# Changing a minibinder against the galactitol-specific IIB component

A lone cysteine, at the end of a strand that runs into a glycine-rich loop, marks the site studied here. The target is the galactitol-specific IIB component of a phosphotransferase system (PTS) from Lactobacillales, and the binder is a helical protein of 63 residues. All structures and binding outcomes here are computed, and none is measured in an experiment.

Target sequence: MKTLMIVCGSGIATSTLAEGKIKSYLEDKGLASQVKMMKGNIAEQVNHVDDYDAFVSTTIVPENIRDHVISGVPLLTGVNQDKVFEQIVEKLDLK

Starting binder: SGSSGDAEAILAKLKKAVKETKKKLPKVDKEDIATAVVNAFDESGDPDIPPEELVKKALKALS

Predicted structure:
Amino acid sequence: MKTLMIVCGSGIATSTLAEGKIKSYLEDKGLASQVKMMKGNIAEQVNHVDDYDAFVSTTIVPENIRDHVISGVPLLTGVNQDKVFEQIVEKLDLK
Amino acid sequence: SGSSGDAEAILAKLKKAVKETKKKLPKVDKEDIATAVVNAFDESGDPDIPPEELVKKALKALS
Repeated sequence: MKTLMIVCGSGIATSTLAEGKIKSYLEDKGLASQVKMMKGNIAEQVNHVDDYDAFVSTTIVPENIRDHVISGVPLLTGVNQDKVFEQIVEKLDLK
Repeated sequence: SGSSGDAEAILAKLKKAVKETKKKLPKVDKEDIATAVVNAFDESGDPDIPPEELVKKALKALS
């Protein structure tokens, strides 16, 4: 079982919207059973990035973790969303 | 109910704001515009924020 954390800033909808996109993709590929999806906010999770197999953010994150965080913004805007799905599958090592 | 309609409306609003902001800043990468628009939405805490306000906030952040 792989863990995926999805964070947002102070908003109420962006992590939930991103989660829906990721869940639909994983279900279509038959991979959803391998992934435990969790939601949180960046303030709680900024020091816990390494606790998860993949870390996705719909908000701007501090520079010191930016290389370890997948941006969820493309999932909300439709701009290069396939790149995000590829990064998640690769990071979680799903097969 | 309007729950599933709210999600689709929010996504459409974000896409509209990205498109309008790109028109005003054609030299800025669309990925940077998308980040600014989504960040403005998230920071507002208001799912009903007008798309025009998102454009205004994104322009300020990118200028």

Each trial alters the best design so far, called the reference, and is compared with it.

## Trial 1: L14Y and P47L

Are L14Y and P47L together favourable or unfavourable for binding? Strongly unfavourable, by prediction.

In the reference, binder Leu14 in helix 1 grazes target Leu76, and binder Pro47, in a loop, rests on target Ile12. The variant has no reliable placement on the target. Tyrosine may be too bulky, or the loop may need proline's stiffness, but the effects cannot be separated. The starting design remains the reference.

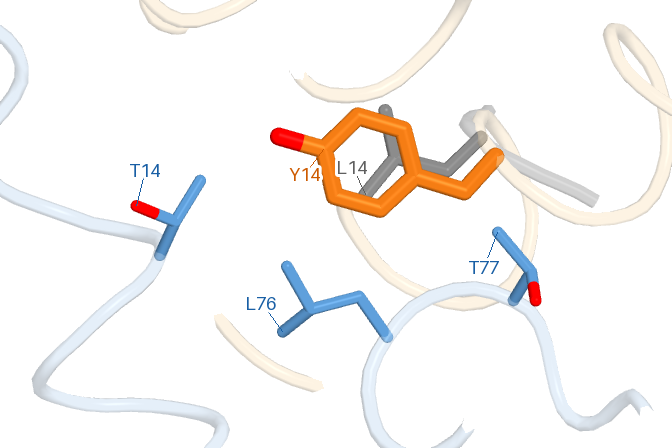
L14Y beside target Thr14, Leu76 and Thr77, with the old side chain in gray, the new one in orange and target residues in blue. Only one of the repeated predictions is pictured each time, with dashes for its possible hydrogen bonds; the text counts only contacts that most of the models share.

## Trial 2: A7D, K30L and G45Y

Suppose someone swaps in A7D, K30L and G45Y. Is that an upgrade for binding? No, the prediction is more of a wash.

Binder Asp7 leans on target Leu17, which alanine only brushes, and binder Leu30 keeps lysine's contact with target Val79. Binder Tyr45 newly meets target Ser10 and hydrogen-bonds to its backbone, but binder Asp42 stops packing against target Gly9. Gains and losses may cancel, and the reference stands.

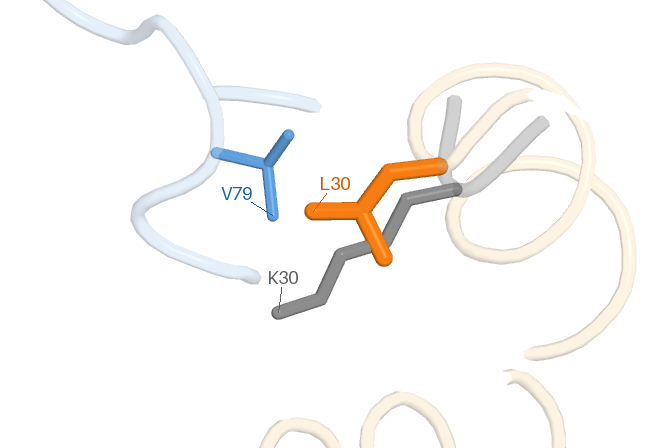
K30L beside target Val79.

## Trial 3: S4P

Relative to the reference, is S4P expected to raise or lower binding? Neither; it likely leaves binding unchanged.

Position 4 lies in the binder's N-terminal loop, where neither serine nor proline makes lasting contact with the target. The change is not kept.

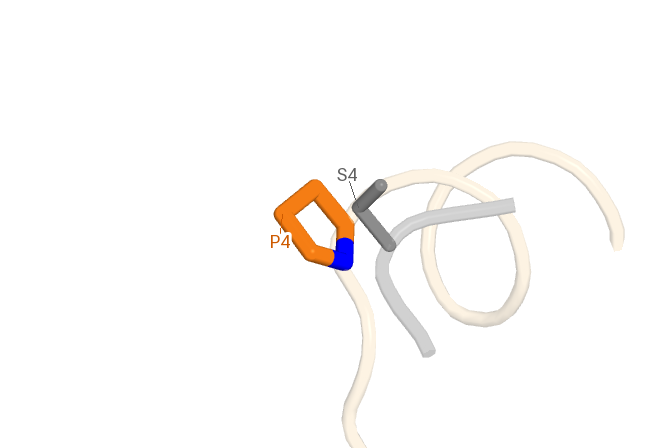
S4P, with no target residue near enough to draw.

## Trial 4: E31M, N39L and D42L

Would E31M, N39L and D42L be a gain or a loss for binding? A large predicted loss.

All three sit in binder helix 2. In the reference, Glu31 hydrogen-bonds to target Asn80, Asn39 lies against target Ile60, and Asp42 hydrogen-bonds to the backbone of target Gly9, Ser10 and Gly11. Nonpolar side chains cannot replace these bonds, which may be why the variant finds no convincing binding position. All three changes are dropped.

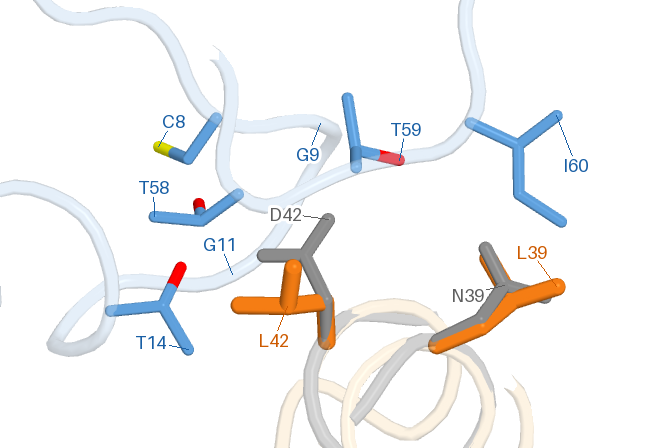
D42L and N39L, overlaid on the earlier design's pose, with target Cys8, Gly9, Gly11, Thr14, Thr58, Thr59 and Ile60.

## Trial 5: D42E, G45Y and K57R

Do D42E, G45Y and K57R rate as positive, negative or null for affinity? Positive, the prediction says.

Where binder Asp42 holds the backbone of target Gly9 to Gly11, Glu42 hydrogen-bonds to target Thr14 and Thr58, packs against Thr14 and makes a backbone-to-backbone bond with target Ile12. Glutamate's extra carbon plausibly brings the threonines within reach.

Binder Tyr45 also settles on target Gly11, where the lack of a side chain leaves room for a ring. Position 57 in helix 3 stays off the interface, and binder Ile10 loses its contact with target Leu17. No change is isolated, and all three enter the new reference.

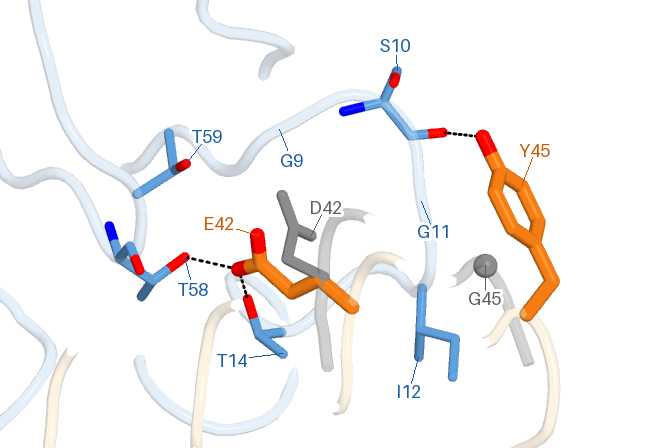
D42E and G45Y with target Gly9 to Ile12, Thr14, Thr58 and Thr59.

## Trial 6: L14S, A34I and T35V

Is the combination of L14S, A34I and T35V favourable or unfavourable? It is computed to be very unfavourable for binding.

In the reference, binder Leu14 skims target Leu76, while binder Ala34 and Thr35 sit against target Thr77 and Ile60, respectively. The variant yields no trustworthy complex. Isoleucine may crowd a space suited to alanine, and serine may remove hydrophobic support from helix 1. The reference is unchanged.

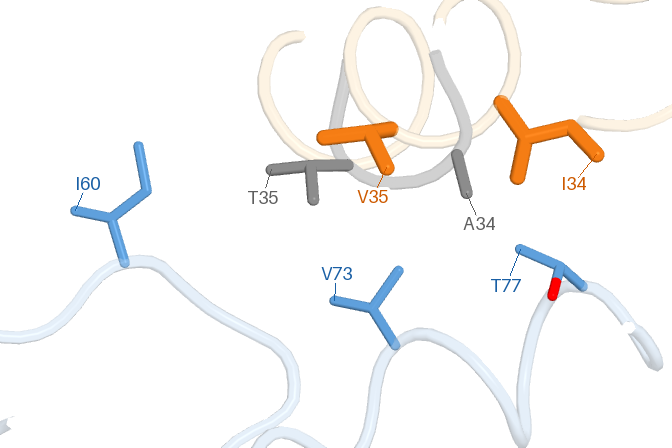
A34I and T35V with target Ile60, Val73 and Thr77.

## Trial 7: S3P, T35V and S63Q

Would swapping in S3P, T35V and S63Q be an upgrade for binding? Yes, a predicted upgrade.

Binder Val35 keeps threonine's contact with target Ile60 and adds target Val73. A methyl in place of a hydroxyl suits these nonpolar neighbours. Binder positions 3 and 63 have no stable contacts before or after, so valine is the likeliest contributor, though it is not tested alone. The result also suggests that trial 6 suffers from L14S, A34I or both. All three changes carry forward.

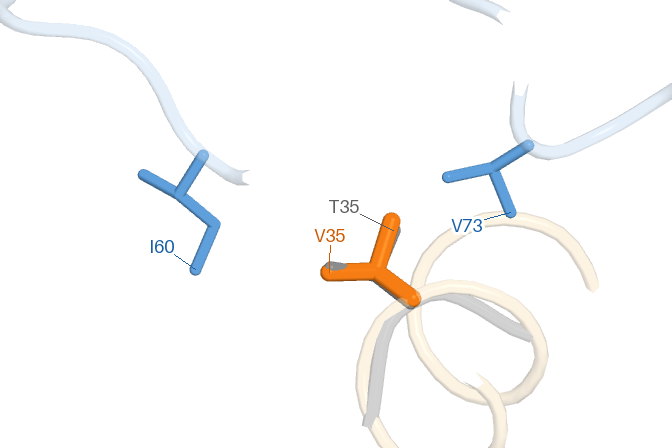
T35V with target Ile60 and Val73.

## Trial 8: E42F and D46M

Are E42F and D46M expected to raise or lower binding relative to the reference? Lower it sharply, most likely.

Binder Asp46, in the loop, only brushes target Ile12, whereas binder Glu42 bonds to target Thr14 and Thr58. Phenylalanine is bulkier and cannot make those side-chain bonds, a plausible reason why the variant cannot be placed with confidence, although methionine may contribute. Neither change is kept.

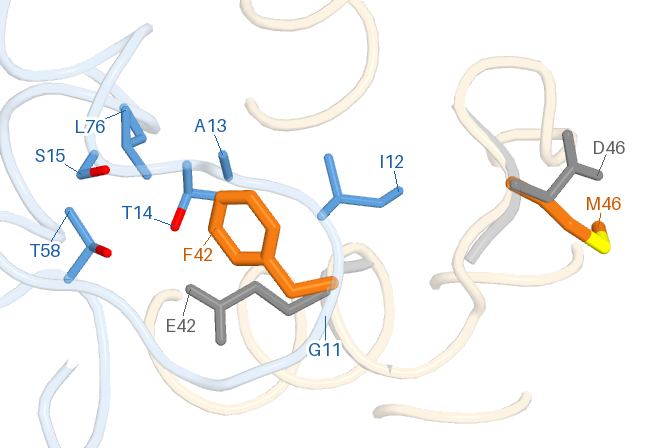
E42F and D46M, overlaid on the earlier design's pose, with target Gly11 to Ser15, Thr58 and Leu76.

## Trial 9: S4P

With binder Pro3 now next door, would S4P be a gain or a loss for binding? A loss, as modelled.

Binder position 4 again makes no lasting contact, and binder Ile10 even regains target Leu17, so the contacts do not explain the result. Consecutive prolines may restrict the loop awkwardly. The reference keeps Ser4.

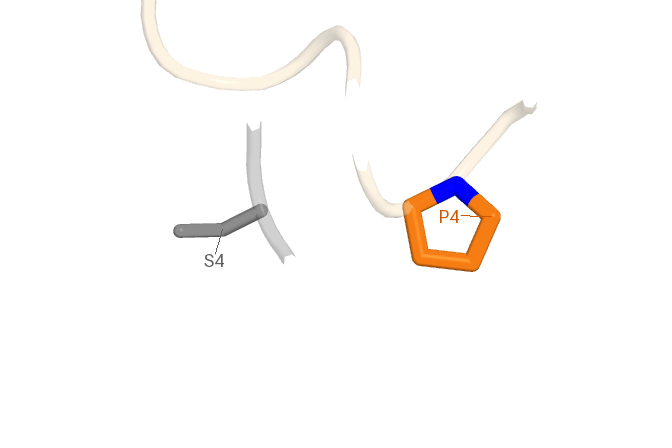
S4P, with the old binder overlaid on the new pose and no target residue near enough to draw.

## Trial 10: G2P, K30L and N39R

Are G2P, K30L and N39R positive, negative or null for predicted affinity? Positive, most likely.

Binder Leu30 meets target Val79 as lysine does, but offers it an uncharged, hydrophobic partner. Binder Arg39 just reaches target Ile60, which Asn39 no longer holds in this reference, and position 2 stays free of the target. These small differences leave the cause unclear, especially as K30L also appears in the neutral trial 2. The variant becomes the reference.

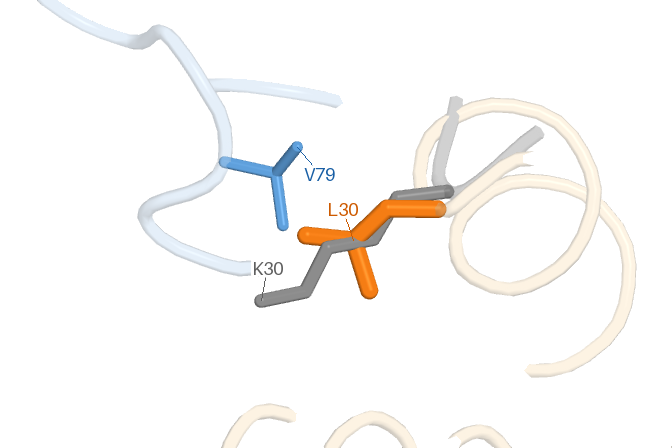
K30L next to target Val79.

## Trial 11: F41Y, E42S and S44E

Are F41Y, E42S and S44E favourable or unfavourable for binding? The prediction is heavily unfavourable.

At the end of binder helix 2, Phe41 covers target Ile12 and Thr14, Glu42 bonds to target Thr14 and Thr58, and Ser44 grazes target Ile12. The variant has no dependable docked position. Serine is probably too short to replace glutamate, and the other changes add polarity near a hydrophobic side chain. The reference stands.

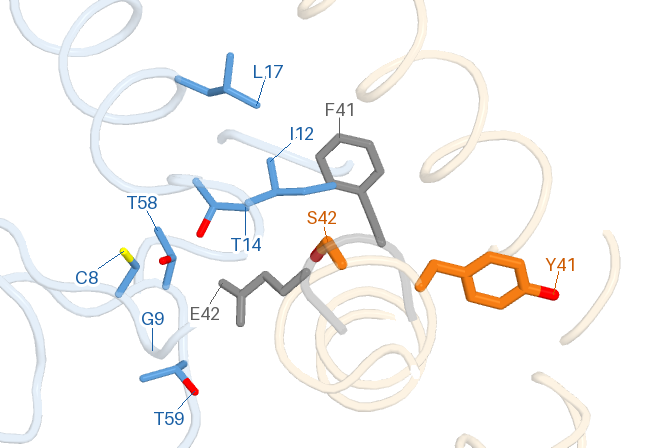
E42S and F41Y with target Cys8, Gly9, Ile12, Thr14, Leu17, Thr58 and Thr59.

## Trial 12: A7D and K24Y

Suppose A7D and K24Y go in. Is that an upgrade? Yes, binding is predicted to improve.

Both lie in binder helix 1. Asp7 makes fuller contact with target Leu17 than alanine does, presumably through size, since leucine offers nothing to a charge. Neither lysine nor tyrosine at binder position 24 engages the target, though an indirect effect is possible. A7D is also part of the neutral trial 2, so credit is uncertain. Both changes join the reference.

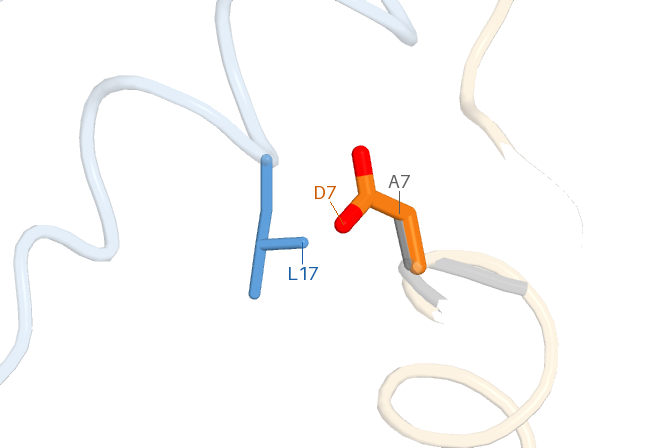
A7D beside target Leu17.

## Trial 13: P3L

Relative to the reference, is P3L expected to raise or lower binding? Raise it, most likely.

Binder Pro3 touches target Gly20, while Leu3 spans both Gly20 and Lys21. Its neighbour, binder Pro2, now lies against target Gly20, Lys23 and Ser24. Leucine's longer side chain and freer backbone appear to let the N-terminal loop settle along this target helix. This single change carries forward.

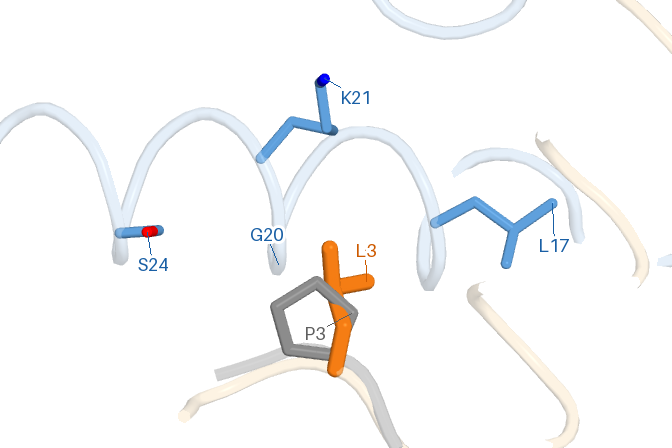
P3L with target Leu17, Gly20, Lys21 and Ser24.

## Trial 14: V38L

Would V38L be a gain or a loss for binding? A large loss, by computation.

In binder helix 2, Leu38 contacts target Val73 and Leu76 just as valine does, yet binder Pro2 loses target Gly20, Lys23 and Ser24. The larger side chain may act as a wedge, shifting the binder enough to lift its N-terminal loop. The reference keeps Val38.

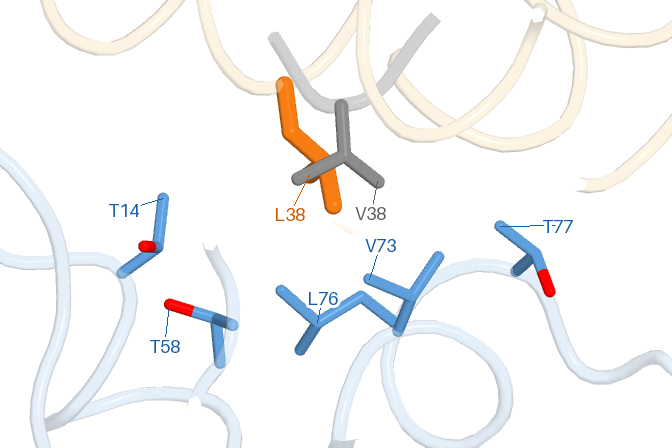
V38L with target Thr14, Thr58, Val73, Leu76 and Thr77.

## Trial 15: L3R

Does L3R rate as positive, negative or null for affinity? Negative, according to the prediction.

Binder Arg3 gives up leucine's contacts with target Gly20 and Lys21, and binder Pro2 comes away from the same helix. A positive charge may be unwelcome near target Lys21 and Lys23. Leu3 stays in the reference.

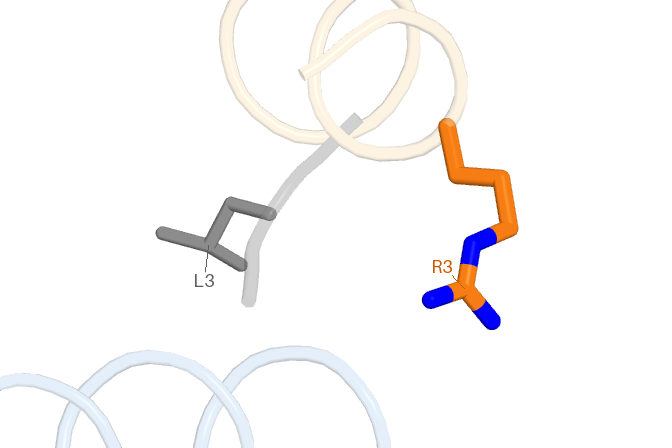
L3R, with the old binder overlaid on the new pose and no target residue near enough to draw.

## Trial 16: E42Q and P47V

Are E42Q and P47V favourable or unfavourable for binding? Strongly unfavourable, as modelled.

In the reference, binder Glu42 bonds to target Thr14 and Thr58, and binder Pro47 rests on target Ile12. The variant gives no credible bound arrangement. Glutamine keeps the length but loses the charge, so the carboxylate may matter. However, Pro47 is also replaced in the large loss of trial 1, and either change could be responsible. Neither is kept.

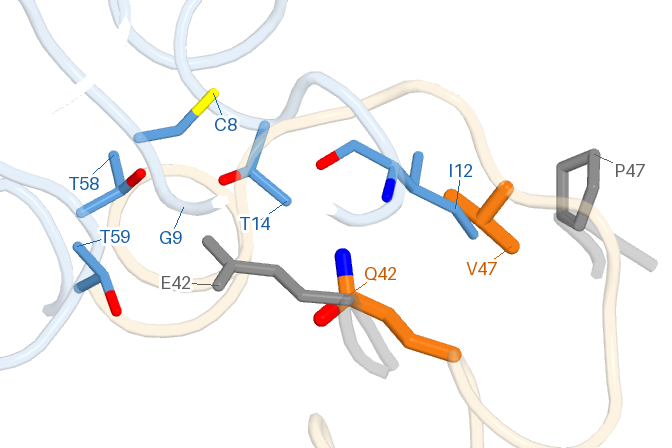
E42Q and P47V, overlaid on the earlier design's pose, with target Cys8, Gly9, Ile12, Thr14, Thr58 and Thr59.

## The final design

The best design comes from trial 13 and is predicted to bind far better than the start, with a confidently modelled interface. It carries G2P, S3L, A7D, K24Y, K30L, T35V, N39R, D42E, G45Y, K57R and S63Q.

Final binder: SPLSGDDEAILAKLKKAVKETKKYLPKVDLEDIAVAVVRAFEESYDPDIPPEELVKRALKALQ

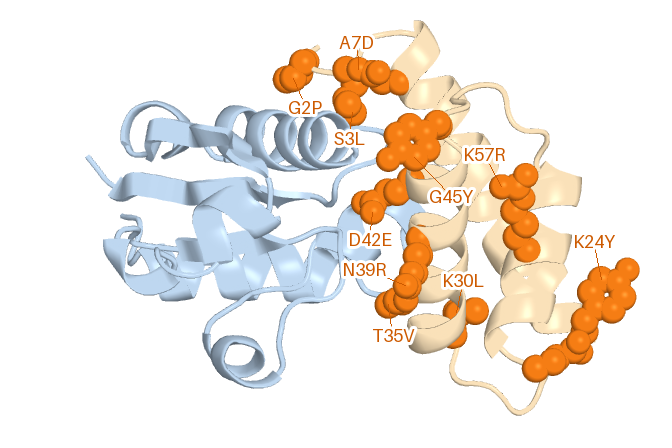
The whole final complex, with the target in pale blue, the binder in pale orange and side chains that differ from the start as orange spheres.

## What this target wants from a binder

The predictions favour an acidic anchor at binder position 42, with glutamate reaching target Thr14 and Thr58. Around it, rings cover the target's glycine-rich loop: binder Phe41 and Pro47 on Ile12, and binder Tyr45 on Ser10 and Gly11.

Along binder helix 2, they favour compact nonpolar side chains: Ala34 against target Thr77, Val35 against target Val73, and Val38 against target Val73 and Leu76. Binder Leu30 meets target Val79, and binder Glu31 hydrogen-bonds to target Asn80. In helix 1, binder Asp7 and Leu11 cover target Leu17, while binder Lys15 and Val18 meet target Thr77. At the N-terminus, a hydrophobic Leu3 beside Pro2 extends the binder along the target helix from Gly20 to Ser24.

The clearest things to avoid, each predicted to weaken binding on its own, are the bulkier leucine at binder position 38, arginine at 3, and proline at 4 when it follows another proline. Every variant that removes the acid at 42, or replaces binder Leu14 or Pro47, also fares far worse, though always alongside other changes.